The target is a DUF2969 family protein from Pediococcus, or possibly one domain of it, with the sequence MSRKQKSIQIEIEENKLGERTINQVLINQRIVGTVEQADKKTFVAVVNKNEMREKSFDEAVEWIISEYNLHQK

The starting binder is a nanobody of 120 residues: EVQLVESGGGLVQAGGSLRLSCAASGFTNSRRINYWYRQAPGKEREWVAAIFNPDFTRYADSVKGRFTISRDNSKNTVYLQMNSLKPEDTAVYYCNVLDFLLRGEIESYWGQGTQVTVSS

A model of the two together, with the target as the first chain:
């Protein structure tokens, strides 16, 4: 028998800073990480001081969600 | 209804091995992150391992090199192979799954736990 915990809401907001496009990942209306495309097949995800390179945007966001979940107090 | 069922726990001598399984069903979203946590008597629950797409894995420092998380998507089952077990690995081990959409709700599910006891 599995137990469900409270729901958390994910939003993604694109911001353009000059030539750069930075996607902000929000959980419950707070920015928790960012994703920027470094090249055609590389997405850089950042949570606090931690960085992860992923092959797709979706996987980069997924890593951010995992990092947020693991460091939640 | 989402169901998570852990199995594979037991009593083992130090230096031994166990493989835990977490069989899962009933998810409604397309993305999942799978975790193992453990809780020893009198201690807070602690994270042990994670597996996420495309098959990246992460481990707590205390288990690196000894434990391996894996999954078989055809069976909707996540495993924790535990090698070189130590008495300090004694705990109830819990399967945890985040089930979500990238622009939507994250739902977190926990299994009932399986006991691992490592004797010296």
């Amino acid at each position: 028998m599995s137990r469900k915990q409270k729901s958390i809401q994910i939003e993604i907001e694109e911001n353009k800073l000059g030539e750069r496009t930075i996607n902000q990942v929000l959980i419950n209306q707070r920015i928790v990480g960012t994703v920027e495309q470094a090249d055609k097949k590389t997405f850089v995800a950042v949570v606090n001081k931690n960085e992860m390179r992923e092959k797709s945007f979706d996987e980069a966001v997924e890593w951010i969600i995992s990092e947020y979940n693991l460091h939640q107090k | 209804e989402v169901q998570l069922v852990e199995s594979g726990g037991g009593l083992v001598q130090a230096g031994g091995s166990l493989r835990l399984s977490c069989a899962a069903s009933g998810f409604t979203n397309s993305r999942r992150i799978n975790y193992w946590y453990r809780q020893a008597p009198g201690k807070e629950r602690e994270w042990v391992a994670a597996i996420f797409n495309p098959d990246f894995t992460r481990y707590a420092d205390s288990v690196k090199g000894r434990f391996t998380i894996s999954r078989d998507n055809s069976k909707n089952t996540v495993y924790l192979q535990m090698n070189s077990l130590k008495p300090e690995d004694t705990a109830v081990y819990y399967c945890n799954v985040l089930d979500f959409l990238l622009r939507g709700e994250i739902e977190s599910y926990w299994g009932q736990g399986t006991q691992v006891t490592v004797s010296s």

The site has two main parts. The binder's CDR3 pairs through backbone hydrogen bonds with the target's N-terminal strand, between Arg3 and Ile10. Side chains from all three CDRs meet a target helix running from Asp58 to Leu70, which offers both acidic and hydrophobic surface.

Residues are numbered sequentially along each chain, without an antibody numbering scheme, and substitutions always belong to the binder. All structures and effects described here are computed, and none has been measured. Each variant is made from the running best, initially the starting design, and compared with it.

## Variant 1

Leu102Tyr + Arg103Tyr + Glu105Lys + Tyr109Gln alters CDR3, where the original residues contact, respectively, target Asp58 and Val61, Ile12, Ser7, and Lys4. The variant ranks worse. Its pose is too uncertain to interpret, although Lys105 may be unwelcome near the target's basic N-terminus.

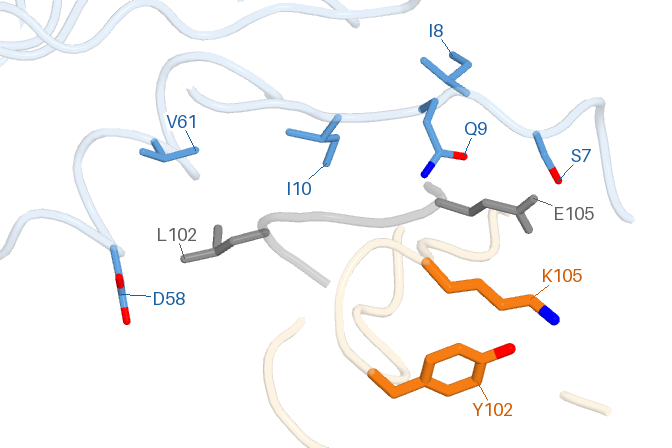
Leu102Tyr and Glu105Lys overlaid on the earlier pose near target Ser7, Asp58 and Val61, with old side chains gray, new ones orange and target residues blue. Each close-up shows one of several predicted models, with close polar atoms joined by dashes; the text follows the consensus of the predictions, so the two can differ.

## Variant 2

Pro54Leu + Glu105Thr replaces a CDR2 proline resting on target Glu59 and the glutamate beside target Ser7. Computed binding goes up, making this the running best. Leu54 keeps the Glu59 contact, while Thr105 only grazes target Ile8 and Gln9. Binder Phe52 trades target Trp63 for Ser66, and binder Asn53 loosens its hold on Glu62. These contacts do not explain the gain, though threonine's preference for strands may help.

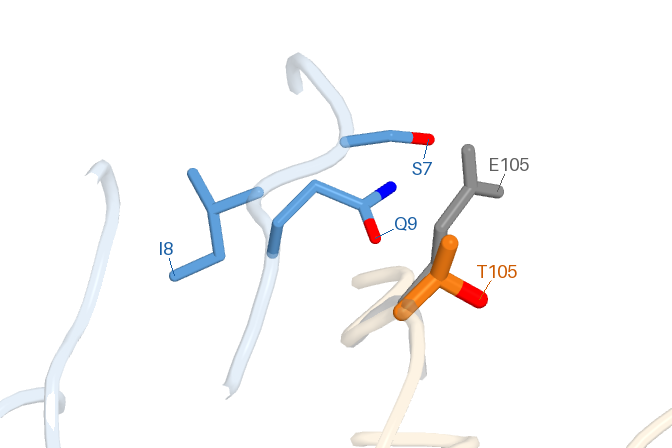
Glu105Thr beside target Ser7, Ile8 and Gln9.

## Variant 3

Arg31Thr + Tyr35Ser + Arg58Tyr + Leu98Lys acts along the target helix. The arginines form salt bridges, Arg31 with Asp58 and Glu62, and Arg58 with Glu67. Tyr35 hydrogen-bonds to target Ser66 and lies against Asn69 and Leu70, while Leu98 also touches Asn69. The combination ranks far lower. No reliable pose emerges, plausibly because so many helix contacts are disturbed together.

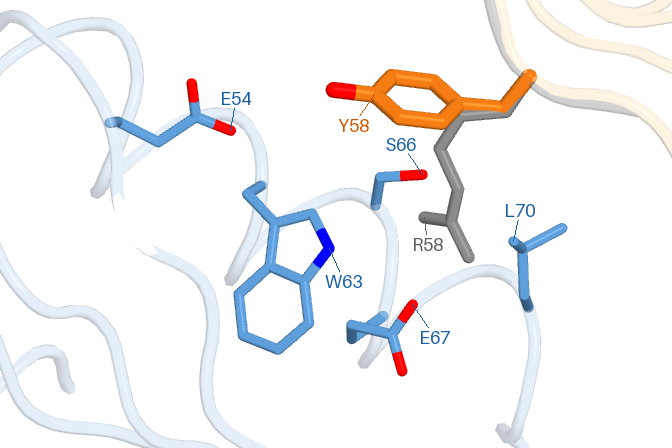
Arg58Tyr overlaid on the earlier pose near target Trp63 and Glu67.

## Variant 4

In Glu107Leu + Ser108Gln, the outgoing glutamate forms a salt bridge with target Lys4, and the serine's backbone pairs with target Gln5. The change is predicted to be severely damaging. The binder cannot be placed with confidence, but leucine's inability to form that salt bridge is a possible cause.

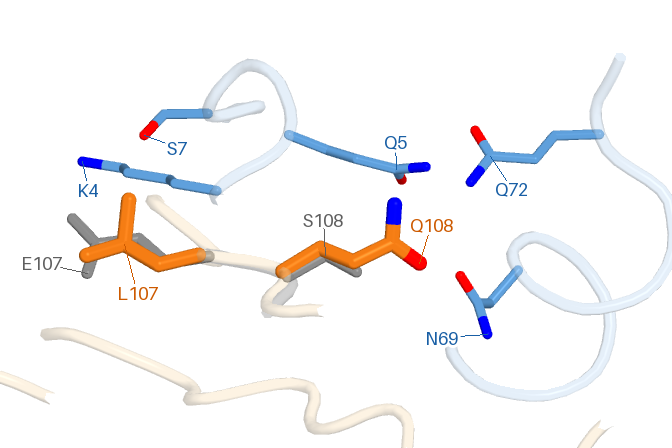
Glu107Leu and Ser108Gln overlaid on the earlier pose near target Lys4 and Gln5.

## Variant 5

Asn53Arg + Arg58His + Phe100His + Ser108Leu spans CDR2 and CDR3. Asn53 brushes target Glu62, Arg58 pairs with Glu67, Phe100 covers Glu62 and Ile65, and Ser108 bonds to the Gln5 backbone. Computed binding goes down sharply. The geometry is unresolved, though polar histidine may be a poor partner for target Ile65.

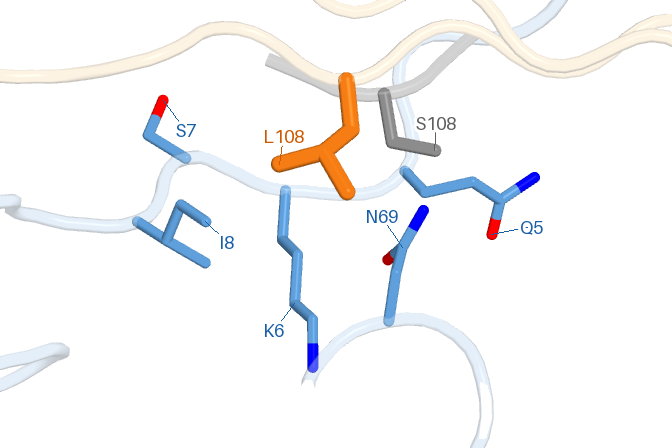
Ser108Leu near target Gln5, Lys6 and Asn69.

## Variant 6

Phe52Asn + Phe100Arg exchanges two rings that lie on the target helix, the first against Glu62 and Ser66, the second against Glu62 and Ile65. This pair is expected to reduce affinity greatly, and gives no dependable pose. Despite its acidic residues, this face of the helix probably needs nonpolar cover.

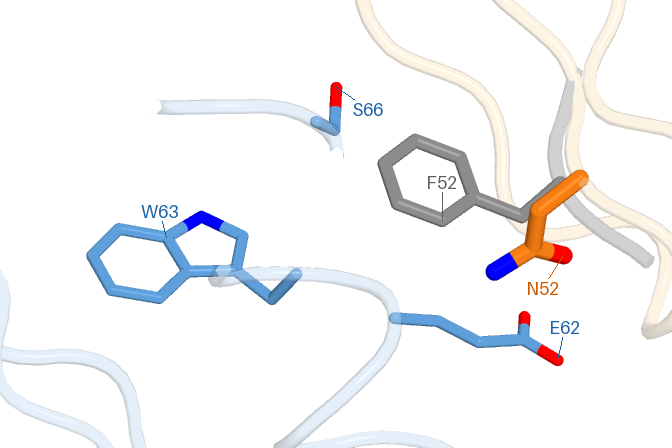
Phe52Asn overlaid on the earlier pose near target Glu62, Trp63 and Ser66.

## Variant 7

Asn53Gln + Arg58Val + Phe100Trp + Tyr109Leu changes residues that touch, in order, target Glu62 (lightly), Glu67, Glu62 and Ile65, and Lys4. It ranks much worse. The larger indole at position 100 may not fit, but without a credible pose its effect cannot be separated from the others.

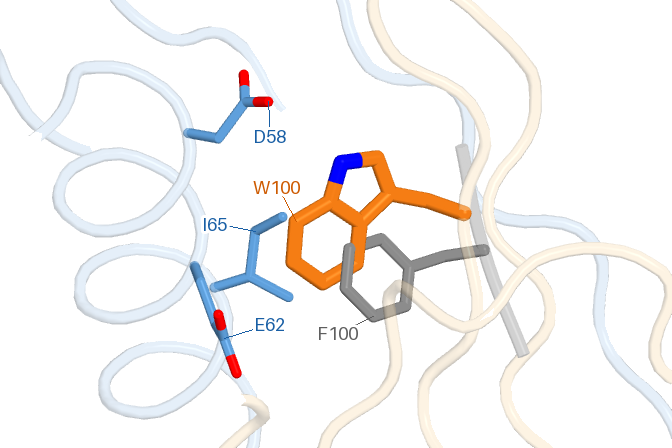
Phe100Trp near target Asp58, Glu62 and Ile65.

## Variant 8

Asn53Tyr + Leu98Pro replaces a marginal contact with target Glu62 and a packing contact with target Asn69. A large fall in computed binding follows, and the arrangement of the chains is uncertain. Proline lacks an amide hydrogen and could distort the base of CDR3, while tyrosine could crowd the helix.

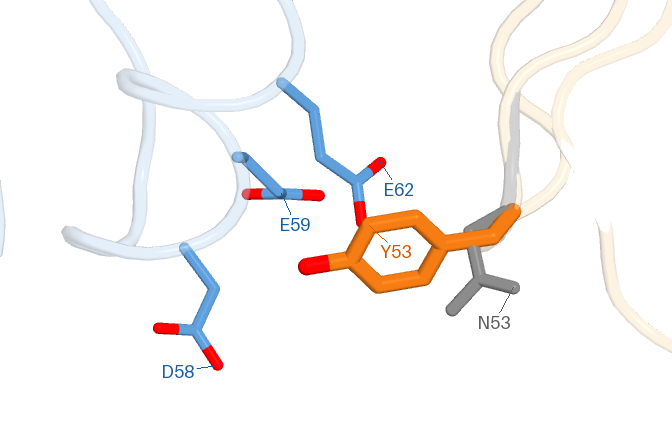
Asn53Tyr overlaid on the earlier pose near target Asp58, Glu59 and Glu62.

## Variant 9

Leu98Phe + Tyr109Glu alters both ends of CDR3, where the leucine meets target Asn69 and the tyrosine meets target Lys4. The variant ranks far below the running best and has no trustworthy pose. Any attraction between Glu109 and the lysine seems insufficient to offset a lost ring or extra bulk at position 98.

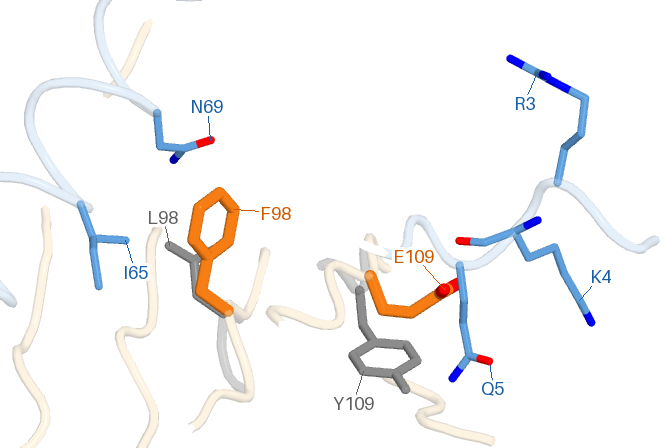
Leu98Phe and Tyr109Glu near target Lys4, Ile65 and Asn69.

## Variant 10

Leu54Ser + Ser108Asp changes the leucine on target Glu59 and the serine paired with target Gln5. The two are predicted to be advantageous and are carried forward. Both contacts survive, and Asp108 adds a salt bridge to the target's C-terminal Lys73, which binder Asn96 and Trp110 now also reach. Binder Phe52 regains target Trp63, while the packing of binder Glu107 on Lys4 and Trp110 on Gln5 is lost. The new charge pair may contribute, though serine could also suit the CDR2 turn.

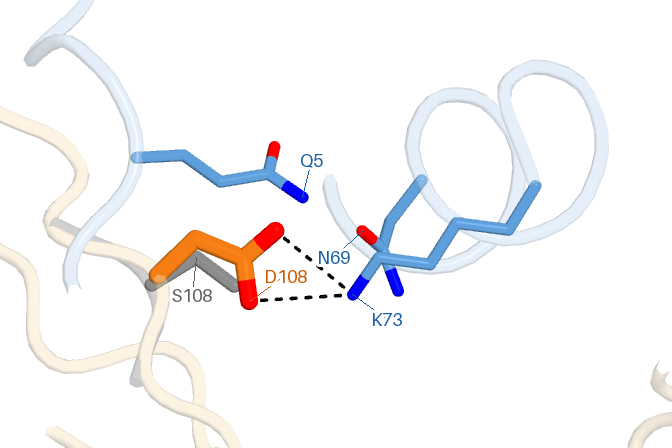
Ser108Asp with target Gln5, Asn69 and Lys73.

## Variant 11

Tyr35Arg + Gly104Lys + Glu107Asn + Asp108Tyr involves both parts of the site. Tyr35 hydrogen-bonds to target Ser66 and Asn69, Gly104 pairs with the Ile10 backbone, and the two acids form salt bridges with target Lys4 and Lys73. The set is expected to reduce affinity substantially. No pose is convincing, perhaps because the binder becomes much more positive opposite these lysines.

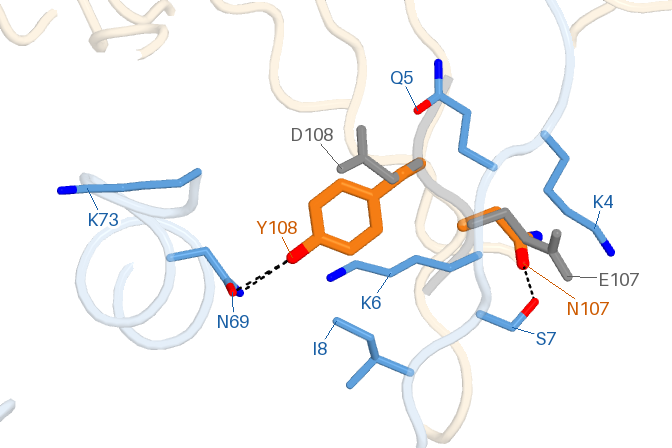
Glu107Asn and Asp108Tyr near target Lys4, Gln5 and Lys73.

## Variant 12

Asn53Ser + Leu98Ile + Phe100Leu + Ile106Trp changes a slight contact with target Glu62 and three nonpolar residues. Leu98 meets target Asn69, Phe100 meets Ile10, Glu62 and Ile65, and Ile106 lies along Ile8 and Ile10. The result ranks far worse, with the binder's position undetermined. Since the three remain hydrophobic, their shape may matter as much as their chemistry.

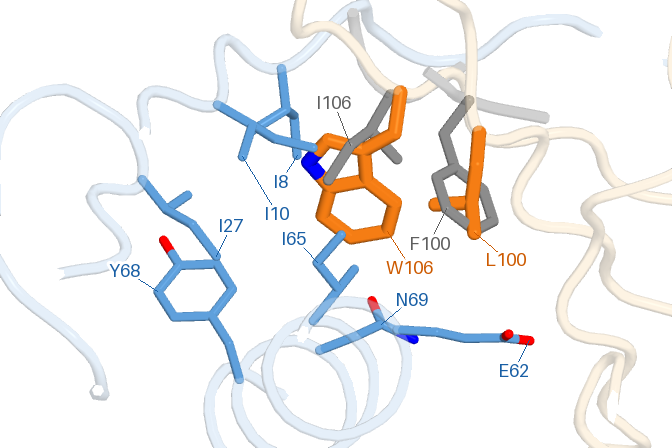
Ile106Trp and Phe100Leu among target Ile8, Ile10 and Ile65.

## Variant 13

Phe56Arg + Arg103Tyr replaces a CDR2 ring that by now has no consistent target contact and an arginine lying against target Ile12. Computed binding goes down. Arg56 nevertheless forms a salt bridge with target Glu54, Tyr103 keeps the Ile12 contact, and binder Trp110 returns to target Gln5. The contacts leave the decline unexplained, although Arg103Tyr also features in the lower-ranked variant 1.

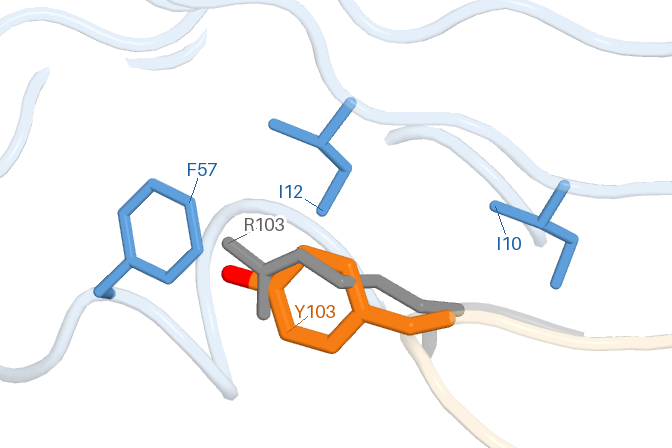
Arg103Tyr near target Ile10, Ile12 and Phe57.

## Variant 14

Phe52Leu + Phe56Arg + Arg58Glu + Gly104Met combines three CDR2 substitutions with one in CDR3. Phe52 covers target Glu62, Trp63 and Ser66, Phe56 has no stable partner, Arg58 pairs with Glu67, and Gly104 bonds to the Ile10 backbone. The variant ranks higher and becomes the running best.

Met104 keeps the backbone bond and adds packing against target Ile10 and Ile12. Arg56 lies on target Met52, hydrogen-bonds to the Arg53 backbone and forms a salt bridge with Glu54. Leu52 retains target Trp63 and Ser66, and binder Asn53 and Thr105 gain hydrogen bonds to Glu62 and Gln9. Together these gains apparently outweigh the repulsion between binder Glu58 and target Glu67, the lost bridge from binder Arg31 to target Asp58, and the lost packing of binder Leu102.

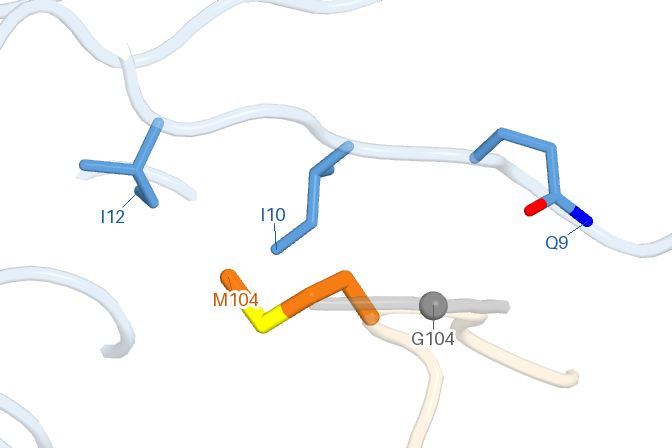
Gly104Met beside target Gln9, Ile10 and Ile12.

## Variant 15

Arg31Asn + Phe100Tyr changes two partners of target Glu62, one forming a salt bridge and the other packing against it and Ile65. Predicted binding goes down steeply. Asn31 makes no lasting contact, and Tyr100 hydrogen-bonds to Glu62 while staying on Ile65. Binder Asn53 exchanges its side-chain bond to Glu62 for a backbone one. A neutral hydroxyl probably compensates poorly for the lost charge pair.

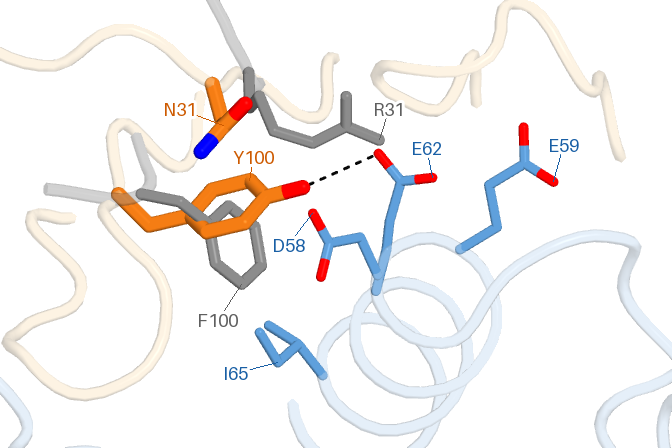
Arg31Asn and Phe100Tyr near target Asp58, Glu62 and Ile65.

## Variant 16

Phe100Tyr + Leu102Ile changes the same ring on target Glu62 and Ile65, along with a leucine that no longer contacts the target steadily. It ranks much lower. Ile102 reaches target Val61 and Tyr100 again bonds to Glu62, but binder Asn53 loses its hydrogen bond there and binder Arg31 switches to target Asp58. Alongside variant 15, this suggests that the added hydroxyl displaces better partners of Glu62.

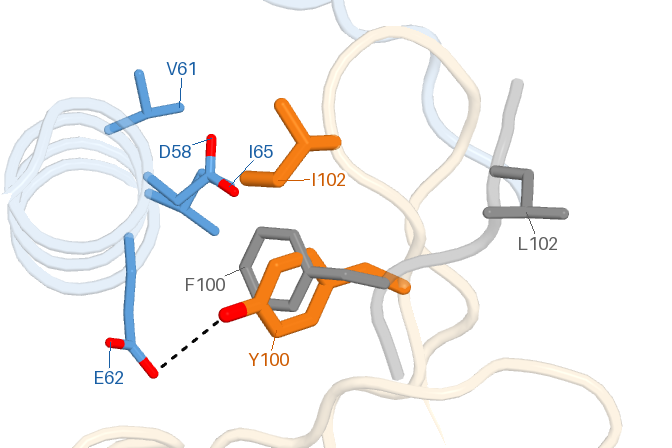
Phe100Tyr and Leu102Ile near target Val61, Glu62 and Ile65.

## Variant 17

Leu102Ile + Glu107Leu replaces that disengaged leucine and the glutamate paired with target Lys4. The substitutions are predicted to be damaging. Ile102 finds no regular partner, and Leu107 rests on target Ser7, so the missing salt bridge is the likelier cause.

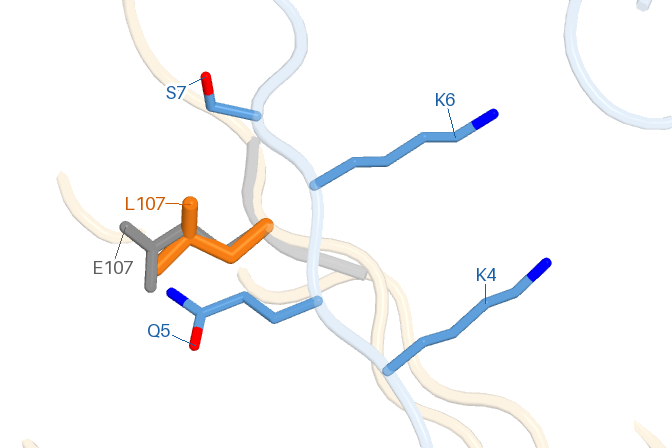
Glu107Leu beside target Lys4 and Ser7.

## Variant 18

Tyr35Ile + Asn53Glu + Phe100Trp + Ile106Pro affects all three CDRs. Tyr35 bonds to target Ser66 and Asn69, Asn53 bonds to Glu62, Phe100 covers Glu62 and Ile65, and Ile106 pairs with the Ile8 backbone while touching Ile10 and Ile65. Computed binding drops heavily, and no clear pose remains. Proline probably interrupts the strand pairing, and Glu53 could repel target Glu62.

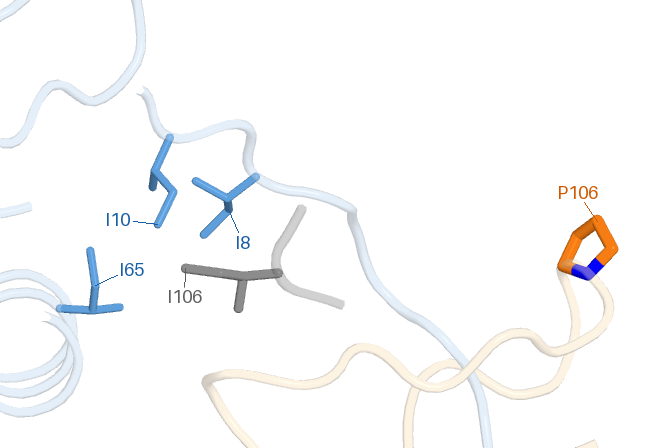
Ile106Pro overlaid on the earlier pose near target Ile8, Ile10 and Ile65.

## Variant 19

Met104Ser + Glu107Leu changes the methionine on target Ile10 and Ile12 and the glutamate bridging to target Lys4. The variant ranks worse. Ser104 preserves the backbone bond but loses the packing, and Leu107 touches Lys4 without pairing with its charge. These losses seem to outweigh new contacts from binder Arg31 and Leu102 to target Asp58, and from binder Glu58 to target Trp63.

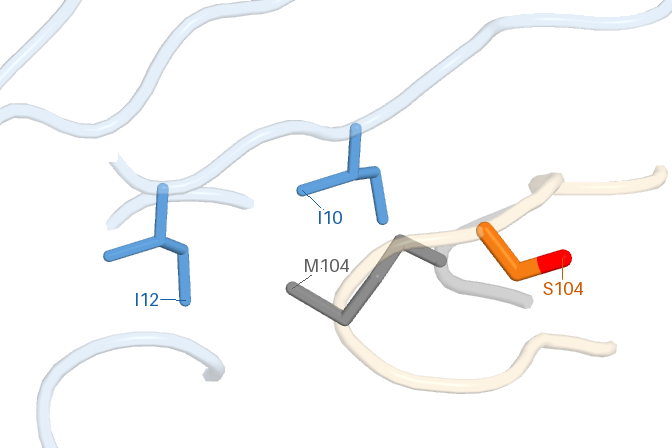
Met104Ser beside target Ile10 and Ile12.

## The resulting design

The best design overall is variant 14: EVQLVESGGGLVQAGGSLRLSCAASGFTNSRRINYWYRQAPGKEREWVAAILNSDRTEYADSVKGRFTISRDNSKNTVYLQMNSLKPEDTAVYYCNVLDFLLRMTIEDYWGQGTQVTVSS

It carries Phe52Leu + Pro54Ser + Phe56Arg + Arg58Glu + Gly104Met + Glu105Thr + Ser108Asp and ranks far better than the start, with moderate confidence in its modelled interface. Asp108 now bonds to the backbone of target Gln5 and Lys6, without the earlier Lys73 salt bridge.

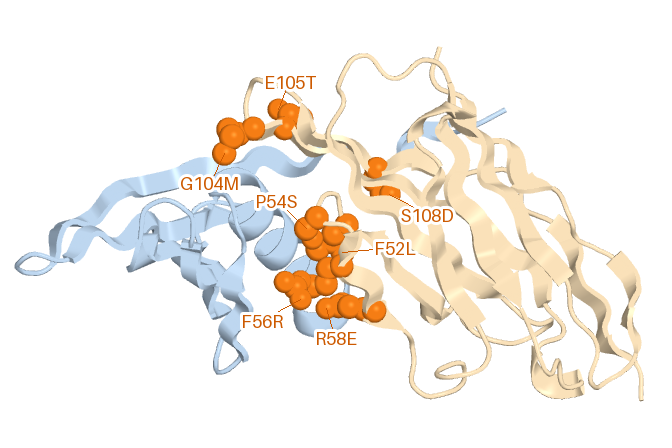
The final complex, with the target pale blue, the binder pale orange and side chains that differ from the start as orange spheres.

## What the target asks of a binder

No substitution appears alone, so individual preferences remain inferences. Along the target strand, the predictions favor a CDR3 that pairs through its backbone at positions 104, 106 and 108, continuing into framework Trp110. They favor methionine at 104 over target Ile10 and Ile12, isoleucine at 106 between target Ile10 and Ile65, and glutamate at 107 opposite target Lys4.

On the helix, they favor Phe100 against target Glu62 and Ile65, with binder Arg31 and Asn53 as the polar partners of Glu62. Binder Tyr35 supplies hydrogen bonds to target Ser66 and Asn69, Leu98 rests on Asn69, and a nonpolar residue at 52 covers target Trp63. Arginine at 56 can reach target Glu54, whereas the salt bridge to target Glu67 appears dispensable.

The predictions argue against proline at binder positions 98 and 106, loss of the acid at 107, wholly polar replacements for the side chains covering the helix, and any tested replacement of Phe100, even tyrosine.